An antibody Fv against a Collinsella helix-turn-helix regulator

The target, a helix-turn-helix transcriptional regulator from Collinsella, or possibly one domain of it: MPATTLAGMDTFLRKTLGQNIKARREELGLSKVDLCIAADIQRPILDRIEQGLGNIRLDTLQSLADVLKTTPSDLIKDPNEQ

The starting antibody, heavy-chain and light-chain variable domains: VH: QVQLQESGPGLVKPSETLSLTCTVSGGSISTRGAQWGWIRQPPGKGLEWIGSIFYSGRTYYNPSLKSRVTISVDTSKNQFSLKMNSMTAADTAVYYCAREEAGLDYGPTYIIVIIAKYWGQGTLVTVSS VL: QSALTQPPSVSGAPGQRVAISCTGSSANIGARNFVHWYQQLPRTAPKLLIYGNSNRPSGVPDRFSGSQSGTSASLVITGLQPEDEADYFCQSDPGRSSGDVFGTGTKVTVL

Predicted structure:
Amino acid sequence: MPATTLAGMDTFLRKTLGQNIKARREELGLSKVDLCIAADIQRPILDRIEQGLGNIRLDTLQSLADVLKTTPSDLIKDPNEQ
Amino acid sequence: QVQLQESGPGLVKPSETLSLTCTVSGGSISTRGAQWGWIRQPPGKGLEWIGSIFYSGRTYYNPSLKSRVTISVDTSKNQFSLKMNSMTAADTAVYYCAREEAGLDYGPTYIIVIIAKYWGQGTLVTVSS
Amino acid sequence: QSALTQPPSVSGAPGQRVAISCTGSSANIGARNFVHWYQQLPRTAPKLLIYGNSNRPSGVPDRFSGSQSGTSASLVITGLQPEDEADYFCQSDPGRSSGDVFGTGTKVTVL
């Protein structure tokens, strides 16, 4: 599989995930510190995720979804398809 | 002080659609950290969460009701609404609107929860032919 | 989706202690599945009493306390007063897996 094609799909998913996590966190009125502590993740990891720059483990995705009272599938959905 | 008031018909015929509106006063429906929920209570029974909406239009529904429920928001009127299709006698209940928000505890166990902090007075909806 | 189980009623004299149990399953009460309690006075809307197992909102007297152990939660009222006569509901907050689930309700009678 070409690296450019995989990187393009990864970038879309990473940006979508970052946007949805940030939007849901802000909807709940939570700081990044609040989310990090509750989800047991390090601040630099959340920063990269919200910027669309980080790979996310499935465990981390599930933990973030749990804290944000939503689902992993909602977090990876294109916000324009909702 | 934030206040919520339900409005809508008190009687709905079987198979018809319930339509309720909640008017928010003493605060903005666009308040950061708030989400707006519908909860119902059959007479003499417990409470059931129906669903919630943010001012942005993002919704969360009780999976058991999701197929027949739509919640919407009108920020210009400071209102949010519930539509529930295919009503039956089992849907007879007092319907409450509520403002939900994050509850935080910074103690040894750091917790973030969603709580229904402000409630309307409720409106009885009877489903009868 | 099963409701959380509460006793239908409990009673006590003024000044006494009453406890209300809220029994669920690992799907709806546990380490990340917190319990909230609501007081519902006759012909009124529910009012948040306890959240996140044990936290009291501002304005709730300290004679109300909550706890959680295993798949059960408990609301305790000490120094029972006549105005505490009401229905009490627990609610689980399990995140996505179960949605919000309320208890069957407990009527507290002050003798």

Residues are numbered sequentially along each chain, and antibody residues carry their chain's name. The site is largely helical, combining the target's charged R24, E27, D34 and K69 with its nonpolar L28, L30, I37 and A38. Heavy-chain CDR-H1 and CDR-H2 face R24 and E27, CDR-H3 covers the nonpolar patch, and the light chain reaches K69. All structures and effects described here come from a structure prediction model, and real binding may differ. Each mutant is compared with the template, the best design up to that point.

Heavy-chain Y60E with A102E is predicted to diminish binding greatly. In the template, the ring of heavy-chain Y60 in CDR-H2 lies against target R24, and heavy-chain A102 in CDR-H3 grazes target L28. The mutant cannot be placed reliably on the target. Losing the ring or putting a charge beside a leucine could each be responsible.

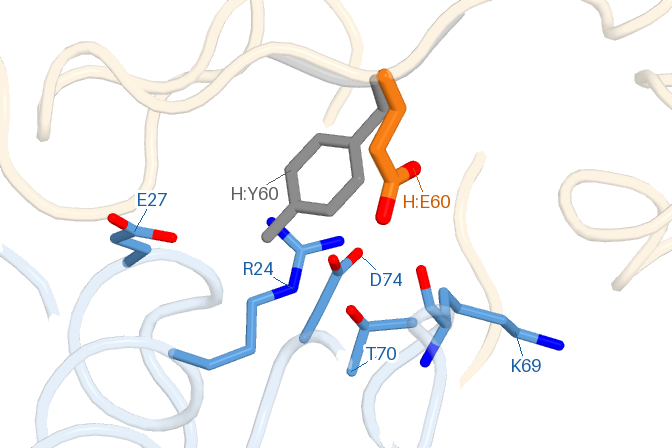
Heavy-chain Y60E, laid onto the template's pose near target R24, E27 and K69, with the old side chain gray, the new one orange and target residues blue. In every panel, a dashed line is a polar contact in that particular model; the text counts only contacts that most of the models share.

Heavy-chain R32S with Y60W is predicted to strengthen binding. In CDR-H1, an arginine that only brushed target E26 gives way to a serine that hydrogen bonds to its backbone. The tryptophan keeps the tyrosine's contact with target R24, and its broader ring may suit the flat, charged end of arginine. Either mutation could supply the gain, and this mutant becomes the template.

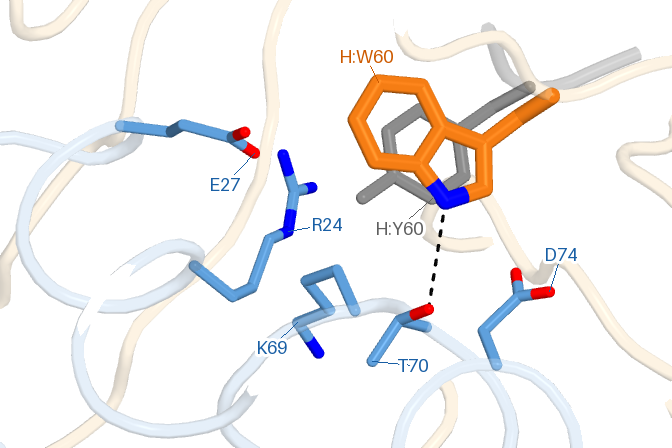
Heavy-chain Y60W with target R24, E27, K69 and T70.

Heavy-chain L104Q with light-chain D93Q is predicted to weaken binding. The heavy-chain glutamine, in CDR-H3, rests against target L30, which the leucine scarcely reached. In CDR-L3, however, light-chain D93 formed a salt bridge with target K69, and its neutral replacement hardly meets the lysine. That lost charge pair is the likelier cost, and the template stays.

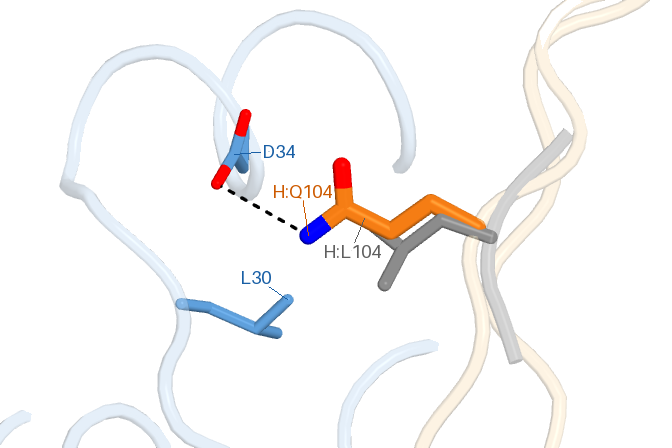
Heavy-chain L104Q beside target L30 and D34.

Heavy-chain I112V leaves predicted binding about the same. This CDR-H3 isoleucine lies against target L30 and A38, while its backbone hydrogen bonds to target K69. Valine keeps L30 and the hydrogen bond, and exchanges A38 for target V67. A slightly smaller branched side chain seems to serve equally well, but the template retains isoleucine.

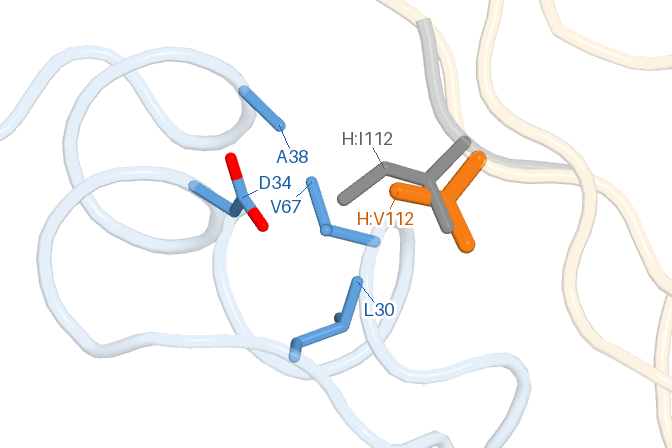
Heavy-chain I112V among target L30, A38 and V67.

With heavy-chain F54L and W60Q, binding is predicted to diminish. Leucine sits against target E27 in CDR-H2 much as phenylalanine did. Glutamine gives up the tryptophan's contact with target R24 for a hydrogen bond to the backbone of target K69, and heavy-chain S32 loses its bond to target E26. The new bond may be a poor exchange for the ring, although the leucine could also contribute.

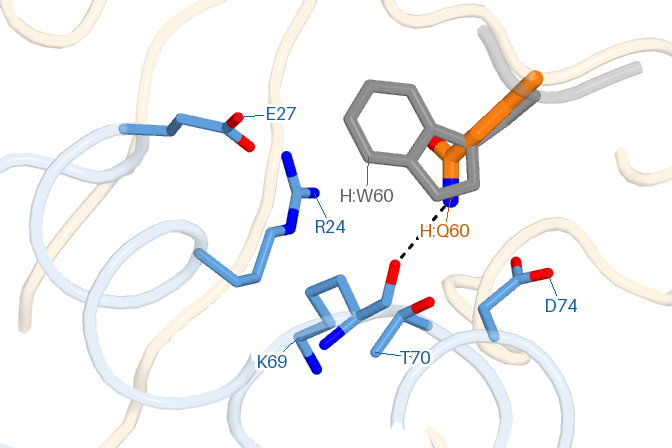
Heavy-chain W60Q near target R24, K69 and T70.

Heavy-chain G33R is predicted to weaken binding. The CDR-H1 glycine makes a backbone-to-backbone hydrogen bond with target E27, whereas arginine finds no lasting partner. Heavy-chain S32 also loses its bond to target E26, and new contacts with target D34 and D74 elsewhere do not compensate. A side chain here probably hinders the close approach of the two backbones.

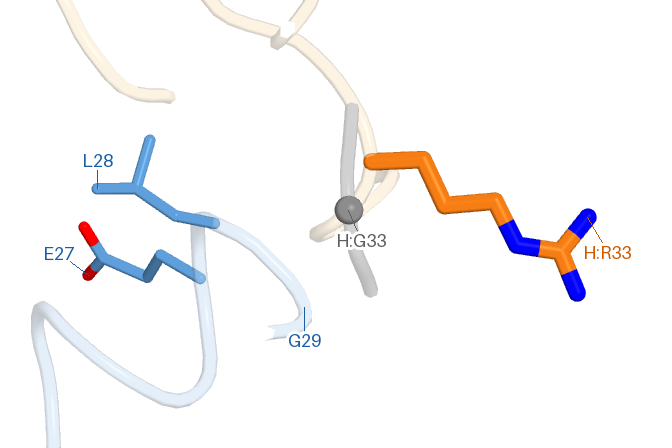
Heavy-chain G33R next to target E27, L28 and G29.

Pairing heavy-chain R58S with light-chain S97R is predicted to diminish binding sharply. In CDR-H2, the salt bridge from heavy-chain R58 to target E27 becomes a neutral hydrogen bond. Heavy-chain Q35 also lets go of target R24, and heavy-chain I114 of target L28. Light-chain position 97 only skims target T71 with either side chain, which suggests that the missing heavy-chain arginine matters more.

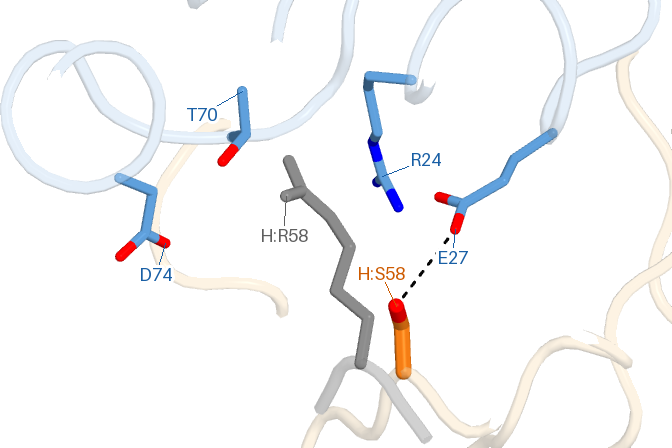
Heavy-chain R58S with target R24, E27 and D74.

Heavy-chain Y106R with light-chain R96E makes little difference to predicted binding. The new CDR-H3 arginine forms a salt bridge with target D34, which tyrosine hardly reached. Light-chain R96 lay along target K69 and T70, though close to the like charge of target R24. Glutamate loses that packing and meets a like charge of its own in target D66. Gains and losses may cancel, and neither mutation is kept.

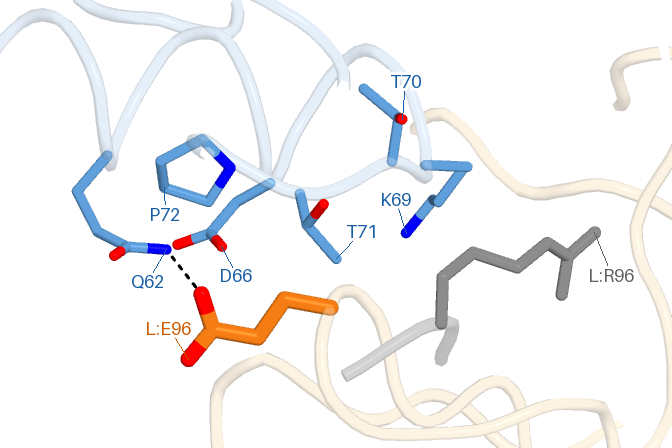
Light-chain R96E near target D66, K69 and T70.

Predicted binding also holds steady with heavy-chain L104Y and Y110L, both in CDR-H3. The new tyrosine makes fuller contact with target L30. The new leucine still covers target D34, I37 and A38, but cannot make the hydrogen bond that heavy-chain Y110 gave to D34. That bond may be dispensable, or the added packing may offset its loss. The template is unchanged.

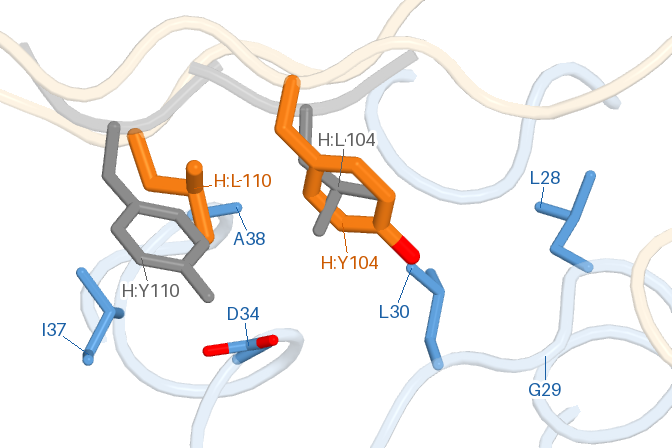
Heavy-chain Y110L and L104Y over target L30, D34, I37 and A38.

Heavy-chain I112W is predicted to weaken binding severely. Tryptophan touches target L28 and L30 and hydrogen bonds to the backbone of target V67. It gives up target A38 and the backbone bond to target K69, and light-chain packing against target D66 and K69 loosens. Since valine is tolerated here, the large ring is probably too bulky for the loop to sit as before.

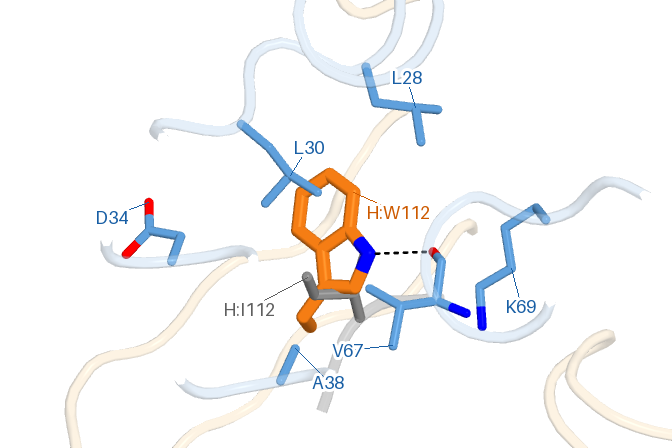
Heavy-chain I112W among target L28, L30, V67 and K69.

Heavy-chain W60N with light-chain D93Q is predicted to diminish binding. Neither amide holds a stable contact, so both the ring against target R24 and the salt bridge to target K69 disappear. Heavy-chain S32 and Q35 lose their hydrogen bonds too. The result agrees with earlier mutants at these positions, without showing how the cost divides.

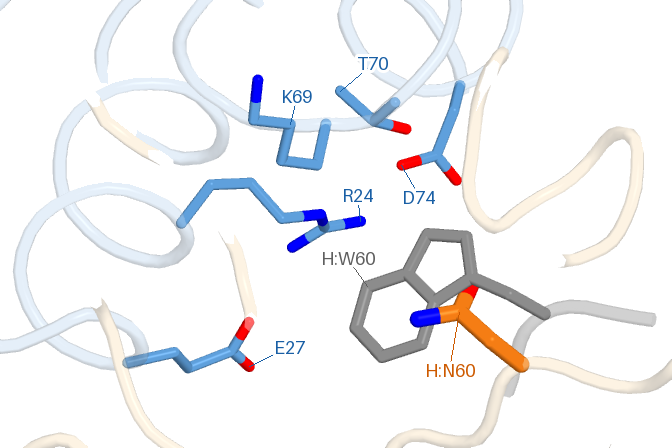
Heavy-chain W60N near target R24, E27 and K69.

For heavy-chain R58E, the prediction is greatly weakened binding. The salt bridge with target E27 turns into a meeting of two negative charges, and heavy-chain Q35 loses its bond to target R24. This single mutation, read alongside the earlier serine mutant, points to a need for positive charge at this position.

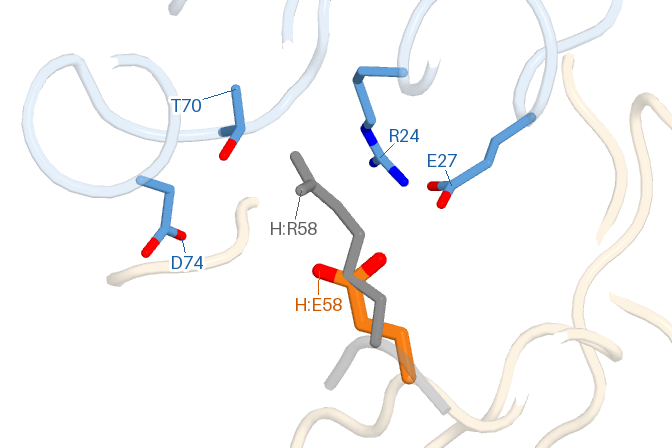
Heavy-chain R58E facing target E27, with R24 and D74 nearby.

Heavy-chain G33A with Q35S, both in CDR-H1, is predicted to weaken binding. Alanine only brushes target residues E26 to G29, and the backbone bond to E27 is gone. Serine appears too short to reproduce the glutamine's hydrogen bond to target R24. Either loss could matter, and the first fits the idea that even a methyl group crowds this turn of the loop.

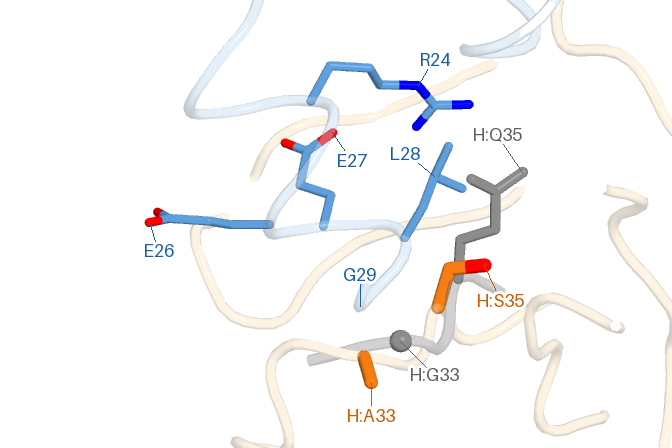
Heavy-chain G33A and Q35S with target R24 and residues E26 to G29.

Combining heavy-chain V113E with light-chain R96K is predicted to diminish binding. The CDR-H3 glutamate forms a salt bridge with target K69, which valine hardly touched, but light-chain D93 loses its own bridge to that residue. The light-chain lysine also fails to keep the arginine's contacts with target K69 and T70. The new charge pair thus seems to replace an existing one while packing is lost.

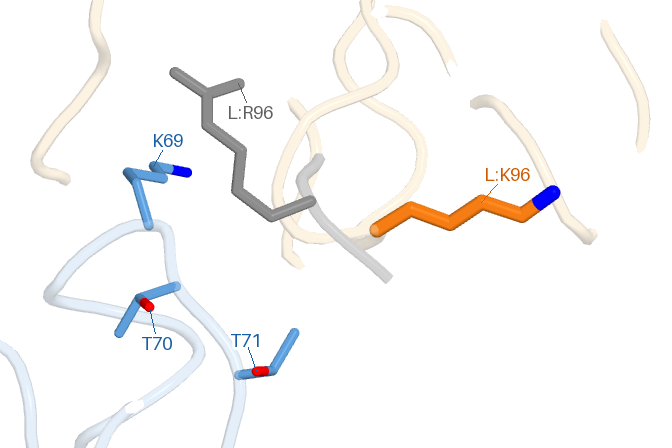
Light-chain R96K beside target K69, T70 and T71.

Heavy-chain F54S is predicted to boost binding. Where phenylalanine simply leaned on target E27, serine hydrogen bonds to it. Heavy-chain S56 gains a hydrogen bond to the same glutamate, heavy-chain Y55 settles against it, and heavy-chain S32 reaches the backbone of target G29. Some packing is lost in CDR-H3 and the light chain, but a small hydroxyl side chain apparently suits the carboxylate better than a nonpolar one. This mutant is the new template.

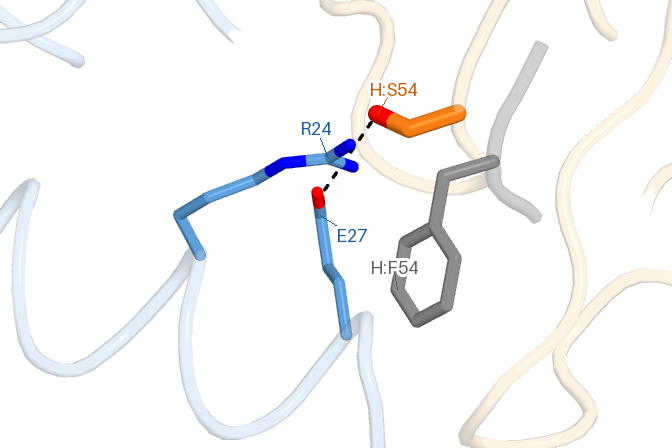
Heavy-chain F54S with target E27 and R24.

Heavy-chain Y55F with S56D, both in CDR-H2, is predicted to diminish binding markedly. Phenylalanine preserves the tyrosine's contact with target E27, but aspartate replaces a hydrogen bond to that glutamate with a like charge. Repulsion is the probable cause, as with heavy-chain R58E, though the two mutations are not tested separately.

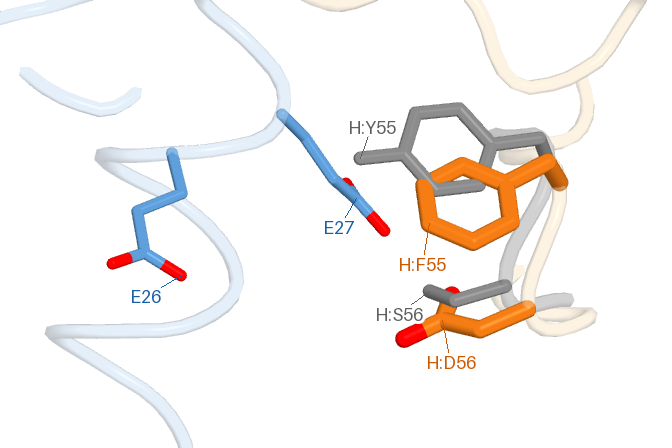
Heavy-chain Y55F and S56D beside target E26 and E27.

Heavy-chain T31F has no appreciable effect on predicted binding. Threonine and phenylalanine alike make only glancing contact with target E27, although heavy-chain I112 regains target A38. This CDR-H1 position seems too peripheral for a larger side chain to help, and threonine stays.

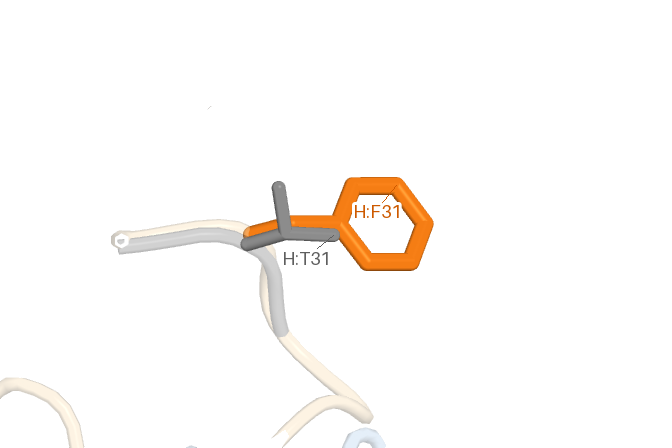
Heavy-chain T31F, with no target residue close enough to be drawn.

Heavy-chain Q35D is predicted to strengthen binding. The glutamine's hydrogen bond to target R24 becomes a salt bridge. Heavy-chain S32 trades its bonds to the target backbone for contact with E27, and heavy-chain I112 moves from target V67 to A38. Matching the arginine's charge plausibly outweighs both the lost bonds and the renewed closeness of light-chain R96 to R24. The mutation is kept.

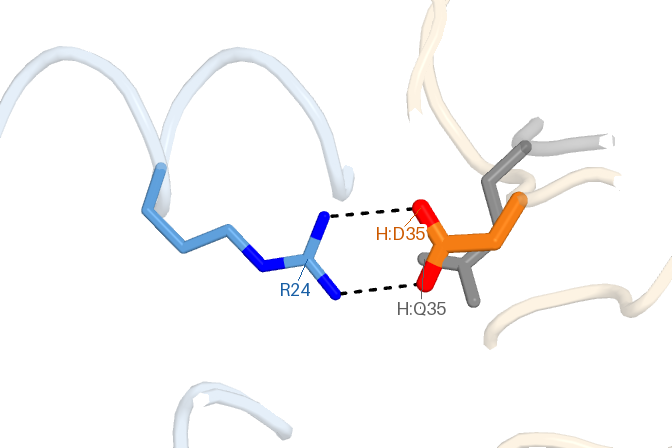
Heavy-chain Q35D facing target R24.

The best design carries heavy-chain R32S, Q35D, F54S and Y60W. Its interface is modelled with confidence, and it is predicted to bind far more strongly than the starting antibody.

Its sequence: VH: QVQLQESGPGLVKPSETLSLTCTVSGGSISTSGADWGWIRQPPGKGLEWIGSISYSGRTWYNPSLKSRVTISVDTSKNQFSLKMNSMTAADTAVYYCAREEAGLDYGPTYIIVIIAKYWGQGTLVTVSS VL: QSALTQPPSVSGAPGQRVAISCTGSSANIGARNFVHWYQQLPRTAPKLLIYGNSNRPSGVPDRFSGSQSGTSASLVITGLQPEDEADYFCQSDPGRSSGDVFGTGTKVTVL

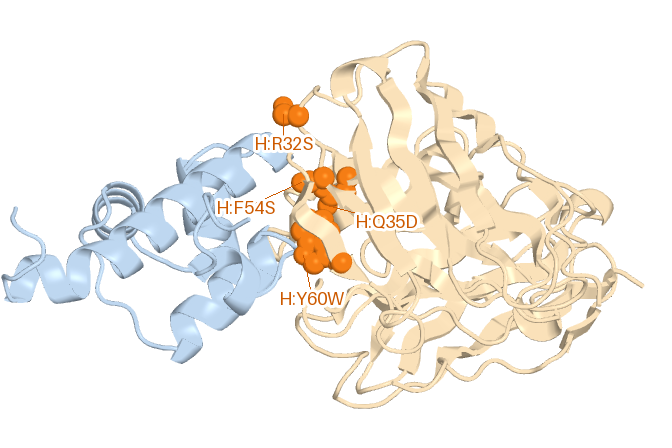
The final complex, with the target pale blue, the antibody pale orange and the side chains that differ from the start as orange spheres.

The predictions favor a binder that answers target E27 and R24 with complementary chemistry. Around E27, that means arginine at heavy-chain 58, which also pairs with target D74, small hydrogen-bond donors at heavy-chain 54 and 56, and glycine at heavy-chain 33 for the backbone bond. For R24, it means aspartate at heavy-chain 35 and probably an aromatic ring at heavy-chain 60, though that position is only ever changed alongside another.

Over the target's nonpolar patch, the predictions favor a modest branched side chain at heavy-chain 112, with heavy-chain 110 covering target I37 and A38. Target K69 appears well served by aspartate at light-chain 93. They disfavor acidic residues facing target E27, side chains at heavy-chain 33, a bulky ring at heavy-chain 112, and new salt bridges that come at the expense of existing contacts.